Engineer: A phenylalanine sits among the helices at this site on the target, dephospho-CoA kinase from Candidatus Saccharibacteria, with a 65-residue minibinder modelled against it.

The target sequence is: MTHPKNIKIISFAGLAGSGKTTATTYLTDKGYPKISFGNVIRVAMQKAHIDPTEENERSFIHELFQTNHEAFVAEQTIPQINALLAAGQHRIIADGSNTLNEYTALKQAYPGNFITVAIVAPKHLRHHRLAQRTIHPVAESEATKRDWTEIEFESKGGPIALADYYIINDRSIEQFHTAIDTLLTETGFSS

The starting binder is: GDDDDEDDDEEMRRRFRALLSILRSMLKEAKEKGDDKRAKEIRDLMLDVFIEMFKELMRRKAARQ

Folding the sequences together gives this model.
């Protein structure tokens, strides 16, 4: 499939506490459309008449990883991205599973048009943020286990290591937004 | 006991993992051939197979409580 020259799809990768959700929210607040992994899962569960409770969703996602089927989810987002492209949306946020399989699938589907950005921060700062957040806090004593789970079980290390760009999120929110804005300009994602 | 329950669940996962792997290979072939209808049918089946395994795991968990 031939894609128009001026299409850009962006995703953010990072371990818990890095600020990847902040980056994604910053872009959706600017009005860019987003395709999300969670929405794909909730639609599938609803069609199957499985109550989309937080517990059921978490278990569903866990079993996707246990059965090595996370790439199936990446393929479910591609038709959704293509529908946005066909509707004239040329700047899209892919807020997916952020796994190596998803990275590979999206790079192959959108060669030259899929931009990946790793959001990184010192480990102690990420762990501190996880302990201090109000929603789903992670005690500092558990944060290392969370990092290993994300890398070894959830396959999140590859997209971070292979990212096209890196942003260090170790200062103010304003500095983080400025770094994101600079990146959007340099990549041509924004005018 | 609890160890036997987890072994039974893991055996079921292993059987479903093998089936889903076969379907994934078939999906790859359909996509390479541009056979969109077959690719859609295989994707739907992969989802159905995964859903059935997940429902059984939920049923087993409920039965143990």
């Amino acid at each position: 499939m031939t894609h128009p020259k001026n299409i850009k799809i962006i995703s953010f990768a990072g371990l818990a506490g890095s600020g990847k959700t902040t980056a994604t929210t910053y872009l959706t607040d600017k009005g860019y459309p987003k395709i999300s992994f969670g929405n794909v899962i909730r639609v599938a569960m609803q069609k199957a008449h499985i109550d989309p409770t937080e517990e059921n969703e978490r278990s569903f996602i866990h079993e996707l990883f246990q059965t090595n089927h996370e790439a199936f989810v990446a393929e479910q987002t591609i038709p959704q991205i293509n529908a946005l492209l066909a509707a004239g949306q040329h700047r899209i946020i892919a807020d997916g599973s952020n796994t190596l399989n998803e990275y590979t699938a999206l790079k192959q589907a959108y060669p030259g048009n899929f931009i990946t950005v790793a959001i990184v921060a010192p480990k102690h700062l990420r762990h501190h943020r996880l302990a201090q957040r109000t929603i789903h806090p992670v005690a500092e004593s558990e944060a290392t286990k969370r990092d290993w789970t994300e890398i070894e079980f959830e396959s999140k290390g590859g997209p971070i290591a292979l990212a096209d760009y890196y942003i260090i999120n170790d200062r103010s929110i304003e500095q983080f937004h400025t770094a994101i804005d600079t990146l959007l300009t340099e990549t041509g994602f924004s005018s | 006991g609890d160890d036997d329950d987890e072994d039974d669940d893991e055996e079921m996962r292993r059987r479903f993992r093998a089936l889903l792997s076969i379907l994934r290979s078939m999906l790859k072939e359909a996509k390479e051939k541009g056979d969109d209808k077959r690719a859609k049918e295989i994707r739907d089946l992969m989802l159905d197979v995964f859903i059935e395994m997940f429902k059984e795991l939920m049923r087993r968990k409920a039965a143990r409580q």

How do they meet?

Analyst: The binder's second helix lays Phe50, Ile51 and Phe54 against that phenylalanine, the target's Phe60. From its first helix, Arg13 forms a salt bridge with target Glu63 and Leu20 rests on target His69. All structures and outcomes here are computed by structure prediction, and none is measured.

Engineer: Edits are always to the binder, and each mutant is compared with the working design, the best so far. What about Arg13 to Glu, Arg43 to Thr and Lys61 to Arg?

Analyst: That is expected to hurt. The mutant has no reliable placement, so its contacts are unknown. Arg13 pairs with target Glu63, and a glutamate there could turn attraction into repulsion, though the other edits may contribute.

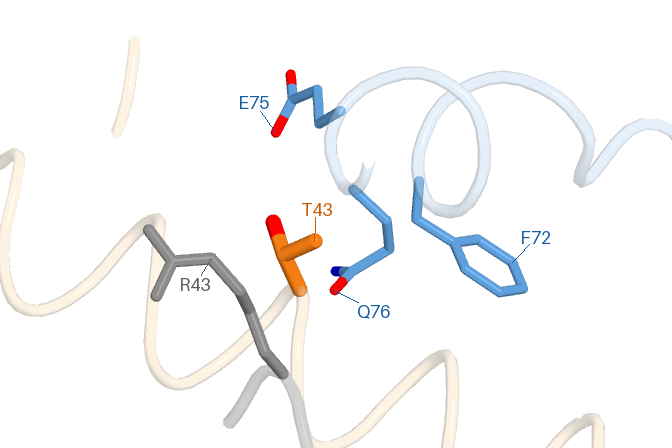
Binder Arg43 to Thr beside target Phe72, Glu75 and Gln76, with the old side chain gray, the new one orange and target residues blue. Dashes in these pictures mark polar contacts in a single prediction; the description keeps to bonds found in a majority of the models.

Engineer: And Arg24 to Val, Met58 to Tyr and Lys61 to Met?

Analyst: These are also expected to hurt. Tyr58 keeps target Ile50 and adds Asn56, but Val24 has no lasting partner and uncharged Met61 gives up the salt bridge to target Glu55. Binder Ile51 also slips off target Phe60.

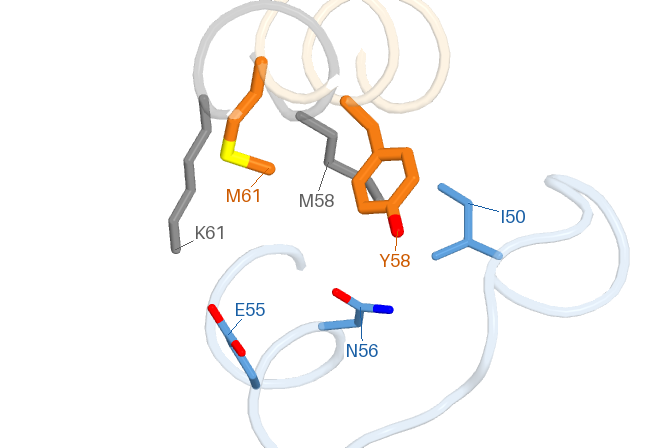
Met58 to Tyr and Lys61 to Met, with target Ile50, Glu55 and Asn56.

Engineer: What of Leu27 to Phe, Phe50 to Lys and Met53 to Lys?

Analyst: The mutant is expected to hurt badly, and its position is uncertain. Binder Phe50 normally covers target Phe60, Glu63 and Leu64, while Met53 lies on Thr67. Putting charges against that largely nonpolar surface is a plausible cost.

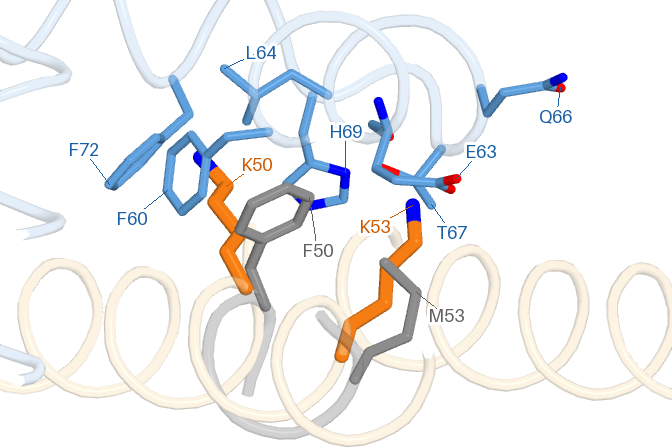
Phe50 to Lys and Met53 to Lys, laid onto the working design's pose near target Phe60, Glu63, Leu64 and Thr67.

Engineer: Suppose we take Arg13 to Trp, Arg24 to Gln and Lys61 to Arg.

Analyst: Expect that to hurt. Trp13 loses target Glu63 and finds no stable replacement, while Gln24 only grazes Asn68, His69 and Ala71. Arg61 leaves target Glu55 to pair with Glu63 and hydrogen-bond to Ser59, which apparently does not compensate.

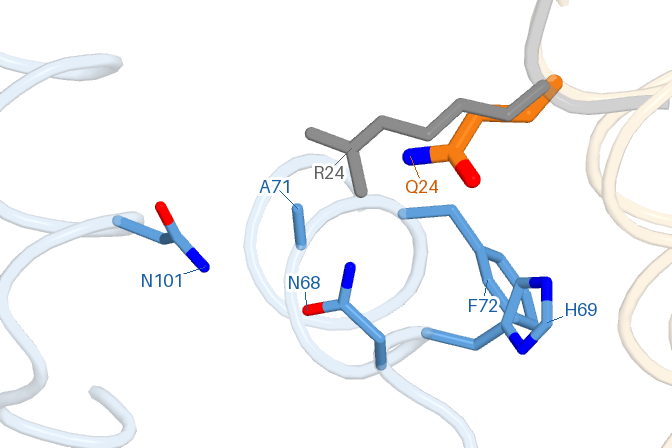
Arg24 to Gln, with target Asn68, His69, Ala71 and Phe72.

Engineer: How about Leu47 to Met, Phe50 to Ala and Phe54 to Leu?

Analyst: Together they are expected to hurt. Met47 extends from target Phe72 to Ala44 and Gln76, but Ala50 loses Glu63 and Leu64, and Leu54 loses Ser59 and Glu63. Shrinking both rings probably leaves the surface around target Phe60 underfilled.

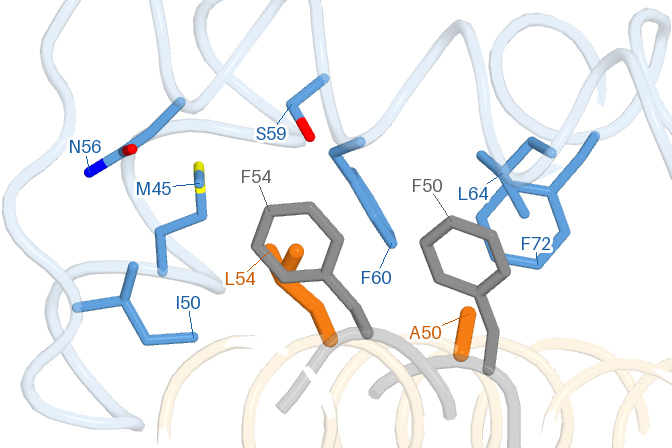
Phe54 to Leu and Phe50 to Ala, with target Ile50, Ser59, Phe60, Leu64 and Phe72.

Engineer: And Arg24 to Gly, Arg43 to Leu and Phe54 to Leu?

Analyst: This set is expected to hurt considerably, and no dependable pose emerges. Both arginines only skim the target in the working design, whereas Phe54 spans target Ile50, Ser59, Phe60 and Glu63. Losing that ring is one suspect, and glycine may also loosen the first helix.

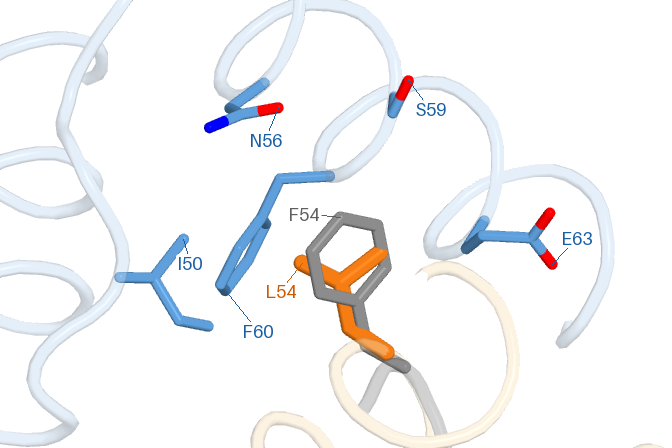
Phe54 to Leu, with target Ile50, Ser59, Phe60 and Glu63.

Engineer: What happens with Arg24 to Trp, Met46 to Phe and Lys61 to Ala?

Analyst: They are expected to make little difference, so the working design stays. Trp24 spreads across target His69, Ala71, Phe72 and Glu75, and Phe46 settles on His69 and Phe72, where the old side chains make little or no contact. Ala61 drops the bridge to target Glu55, so gains and losses may cancel.

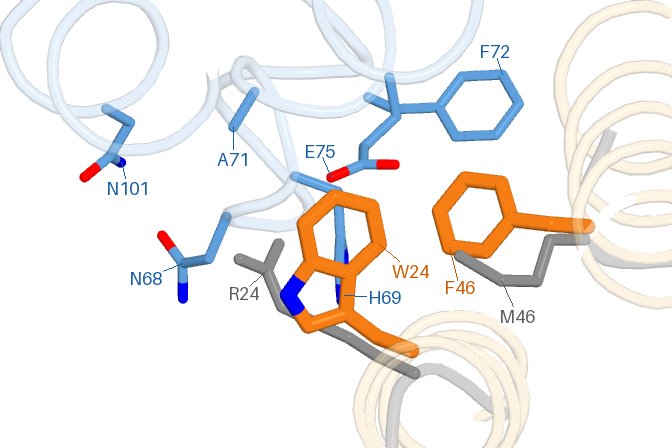
Arg24 to Trp and Met46 to Phe, with target His69, Ala71, Phe72 and Glu75.

Engineer: Consider Arg13 to Tyr, Leu20 to Lys and Lys55 to Ala.

Analyst: Those are expected to hurt. Tyr13 hydrogen-bonds to target Glu63 but cannot form a salt bridge. Lys20 adds a hydrogen bond to the target's Thr67 backbone, while Ala55 loses one to the Ala48 backbone. Binder Lys61 also parts from target Glu55.

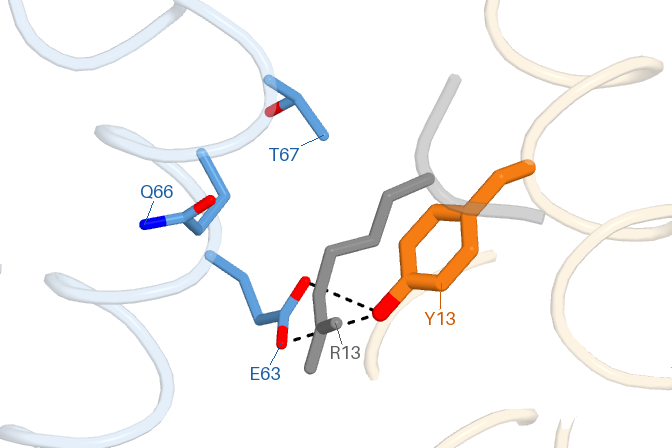
Arg13 to Tyr, with target Glu63, Gln66 and Thr67.

Engineer: What about Arg13 to Glu, Arg24 to His and Phe54 to Ala?

Analyst: They are expected to hurt a great deal, with no trustworthy pose to inspect. Glu13 again replaces the partner of target Glu63 with a like charge, and Ala54 removes the ring lying on target Phe60. Either could matter.

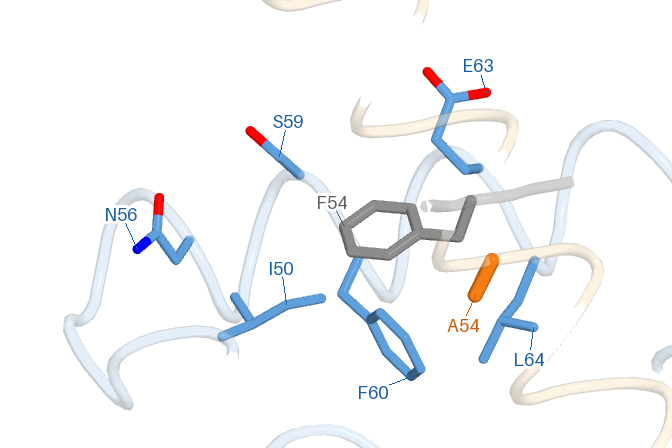
Phe54 to Ala, with target Ile50, Ser59, Phe60 and Glu63.

Engineer: And Arg17 to Lys, Leu45 to Ala and Ile51 to Leu?

Analyst: This mutant is expected to help, and it becomes the working design. Leu51 keeps target Ala48 and Phe60 and adds Ala44, perhaps because branching farther from the backbone suits that surface. Lys17 trades a hydrogen bond to the target's Gln66 backbone for packing on Thr67. Binder position 45 stays clear of the target. No edit can be credited alone.

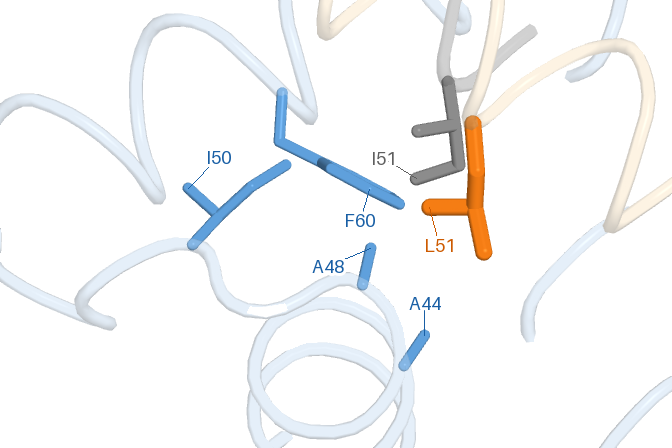
Ile51 to Leu, with target Ala44, Ala48, Ile50 and Phe60.

Engineer: From there, what of Met53 to Trp, Phe54 to Met and Lys55 to Arg?

Analyst: Expect them to hurt severely. Met54 retains target Phe60 and Glu63 but loses Ile50 and Ser59, suggesting that a slim chain cannot cover what the ring does. Trp53 moves from target Thr67 to Glu63, and Arg55 stays on Ala48.

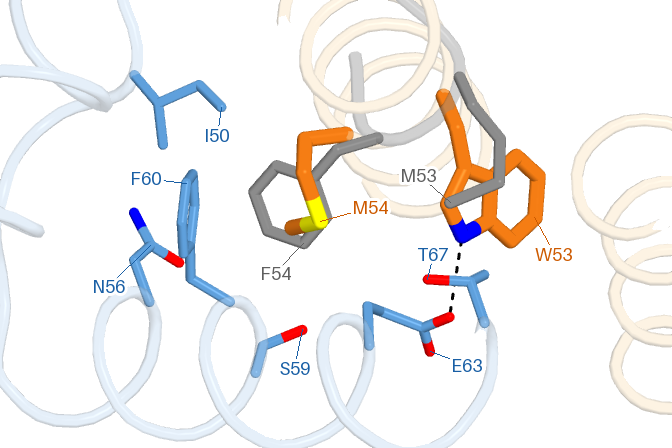
Phe54 to Met and Met53 to Trp, with target Ile50, Ser59, Phe60, Glu63 and Thr67.

Engineer: How do Arg24 to Phe, Leu47 to Met and Phe50 to Met fare?

Analyst: They are expected to help, and all are carried forward. Phe24 exchanges a salt bridge to target Glu75 for packing on Asn68, Ala71 and Phe72, while binder Lys31 and Arg43 pair with Glu75 instead. Met47 adds target Ala44 and Gln76. Met50 keeps Phe60 and Leu64 and swaps Glu63 for Phe72. Flexible methionines may fit well between the target's rings.

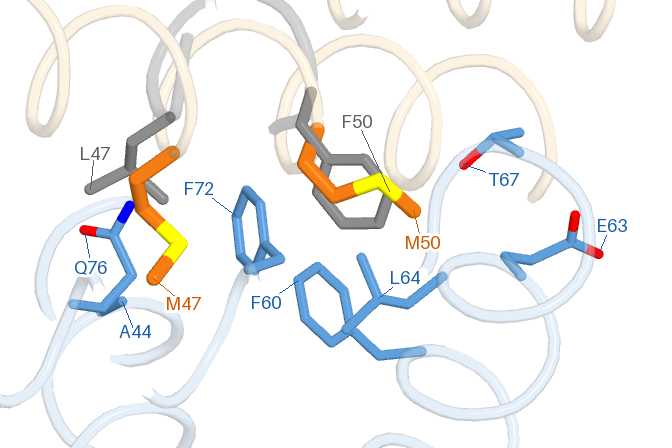
Phe50 to Met and Leu47 to Met, with target Ala44, Phe60, Leu64, Phe72 and Gln76.

Engineer: What about Arg13 to Gly, Arg43 to Tyr and Phe54 to Glu?

Analyst: That combination is expected to hurt heavily, and the binder cannot be placed with confidence. It removes the arginines that pair with target Glu63 and Glu75, and puts an acid where Phe54 covers target Met45, Ile50 and Phe60. Each is a plausible cost.

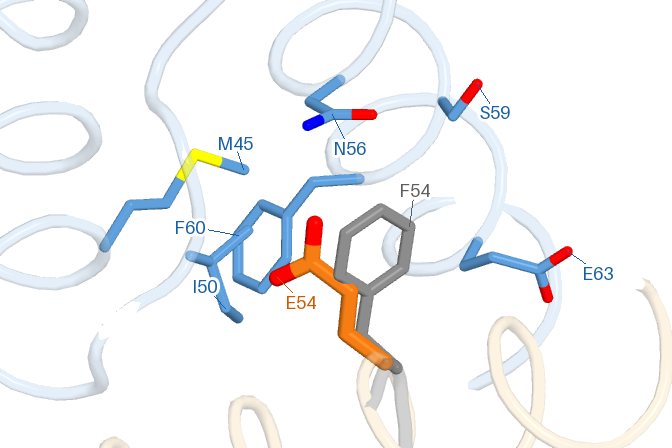
Phe54 to Glu, laid onto the working design's pose among target Met45, Ile50, Phe60 and Glu63.

Engineer: And Phe24 to Val, Arg43 to Tyr and Phe54 to Leu?

Analyst: These too are expected to hurt greatly. Val24 rests on target His69, leaving Asn68, Ala71 and Phe72. Tyr43 lies against target Glu75 without arginine's salt bridge or hydrogen bond. Leu54 loses target Met45, Asn56 and Glu63, so both packing and polar contacts thin out.

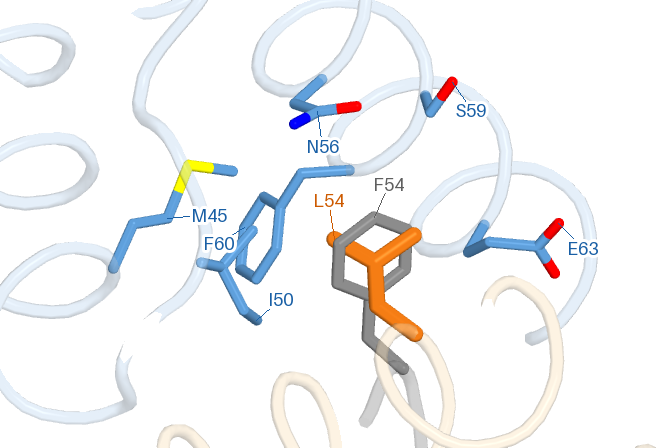
Phe54 to Leu, with target Met45, Ile50, Asn56, Phe60 and Glu63.

Engineer: Suppose we take Ser21 to Asp, Met46 to Phe and Met58 to Leu.

Analyst: The set is expected to help and enters the working design. Asp21 hydrogen-bonds to target His69, where serine only brushes Asn68. Phe46 keeps target Phe72 and adds His69, which binder Phe24 now reaches too. Enclosing that histidine may outweigh Leu58's lighter touch on target Ile50 and the lost contacts with Gln76 and Pro79.

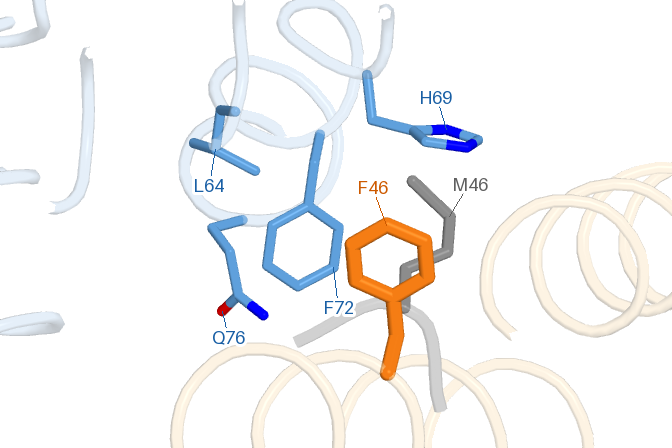
Met46 to Phe, with target Leu64, His69, Phe72 and Gln76.

Engineer: What of Asp21 to Glu, Phe54 to Trp and Lys55 to Leu?

Analyst: They are expected to hurt. Glu21 touches target His69 without the hydrogen bond, and Leu55 cannot bond to the target's Ala48 backbone. Trp54 keeps the phenylalanine's partners and hydrogen-bonds to Ser59, but binder Leu51 loses target Met45 and Ala48, possibly displaced by the larger ring.

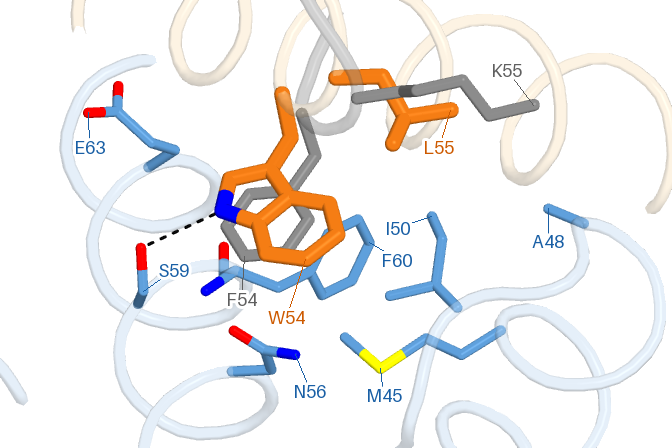
Phe54 to Trp and Lys55 to Leu, with target Met45, Ala48, Ile50, Ser59 and Phe60.

Engineer: And Lys17 to Leu, Asp21 to His and Met50 to Leu?

Analyst: Expect those to hurt substantially. His21 loses the hydrogen bond to target His69, Leu17 lets go of Asn68, and Leu50 loses Glu63. Binder Leu20 and Phe24 shed contacts too, suggesting a looser first helix, though the contacts do not fully explain so large an effect.

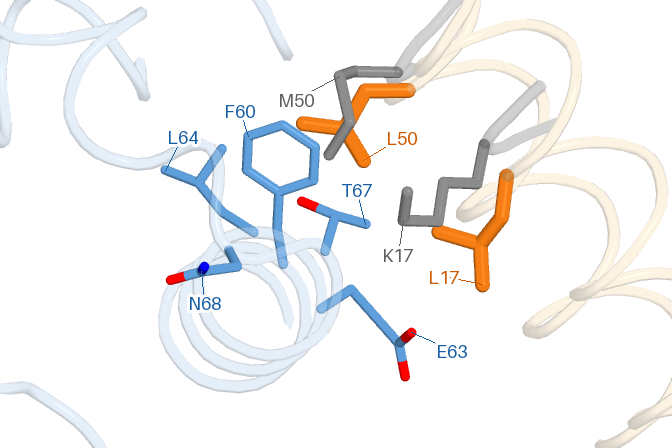
Met50 to Leu and Lys17 to Leu, with target Phe60, Glu63, Leu64, Thr67 and Asn68.

Engineer: Which design comes out best overall?

Analyst: The one carrying Lys17, Asp21, Phe24, Ala45, Phe46, Met47, Met50, Leu51 and Leu58. Its predicted interface is confident, and it is expected to do far better than the start.

Its sequence is: GDDDDEDDDEEMRRRFKALLDILFSMLKEAKEKGDDKRAKEIRDAFMDVMLEMFKELLRRKAARQ

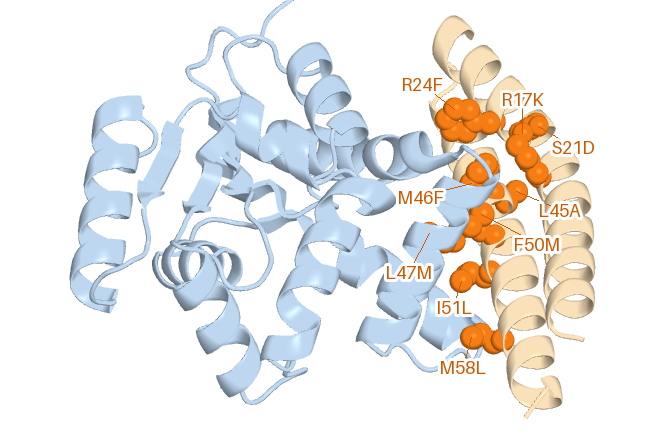
The whole final complex, target pale blue and binder pale orange, with side chains that differ from the start as orange spheres.

Engineer: So what does this target want from a binder?

Analyst: The predictions favor a well-filled nonpolar center around target Phe60, made by binder Met47, Met50, Leu51 and Phe54. Every mutant replacing Phe54 is expected to hurt. Around target His69 and Phe72, they favor aromatic rings at binder positions 24 and 46, with Asp21 supplying a hydrogen bond.

At the edges, they favor positive side chains: binder Arg13 for target Glu63, Lys31 and Arg43 for Glu75, and Lys55 for the Ala48 backbone. Lys61 pairs with target Glu55, though one mutant loses it with little net change.

The predictions argue against charges or small side chains at binder positions 50 and 54, replacing Arg13 or Arg43, and lysine or tryptophan in place of Met53. Since the edits come in groups, each preference for a single position remains an inference.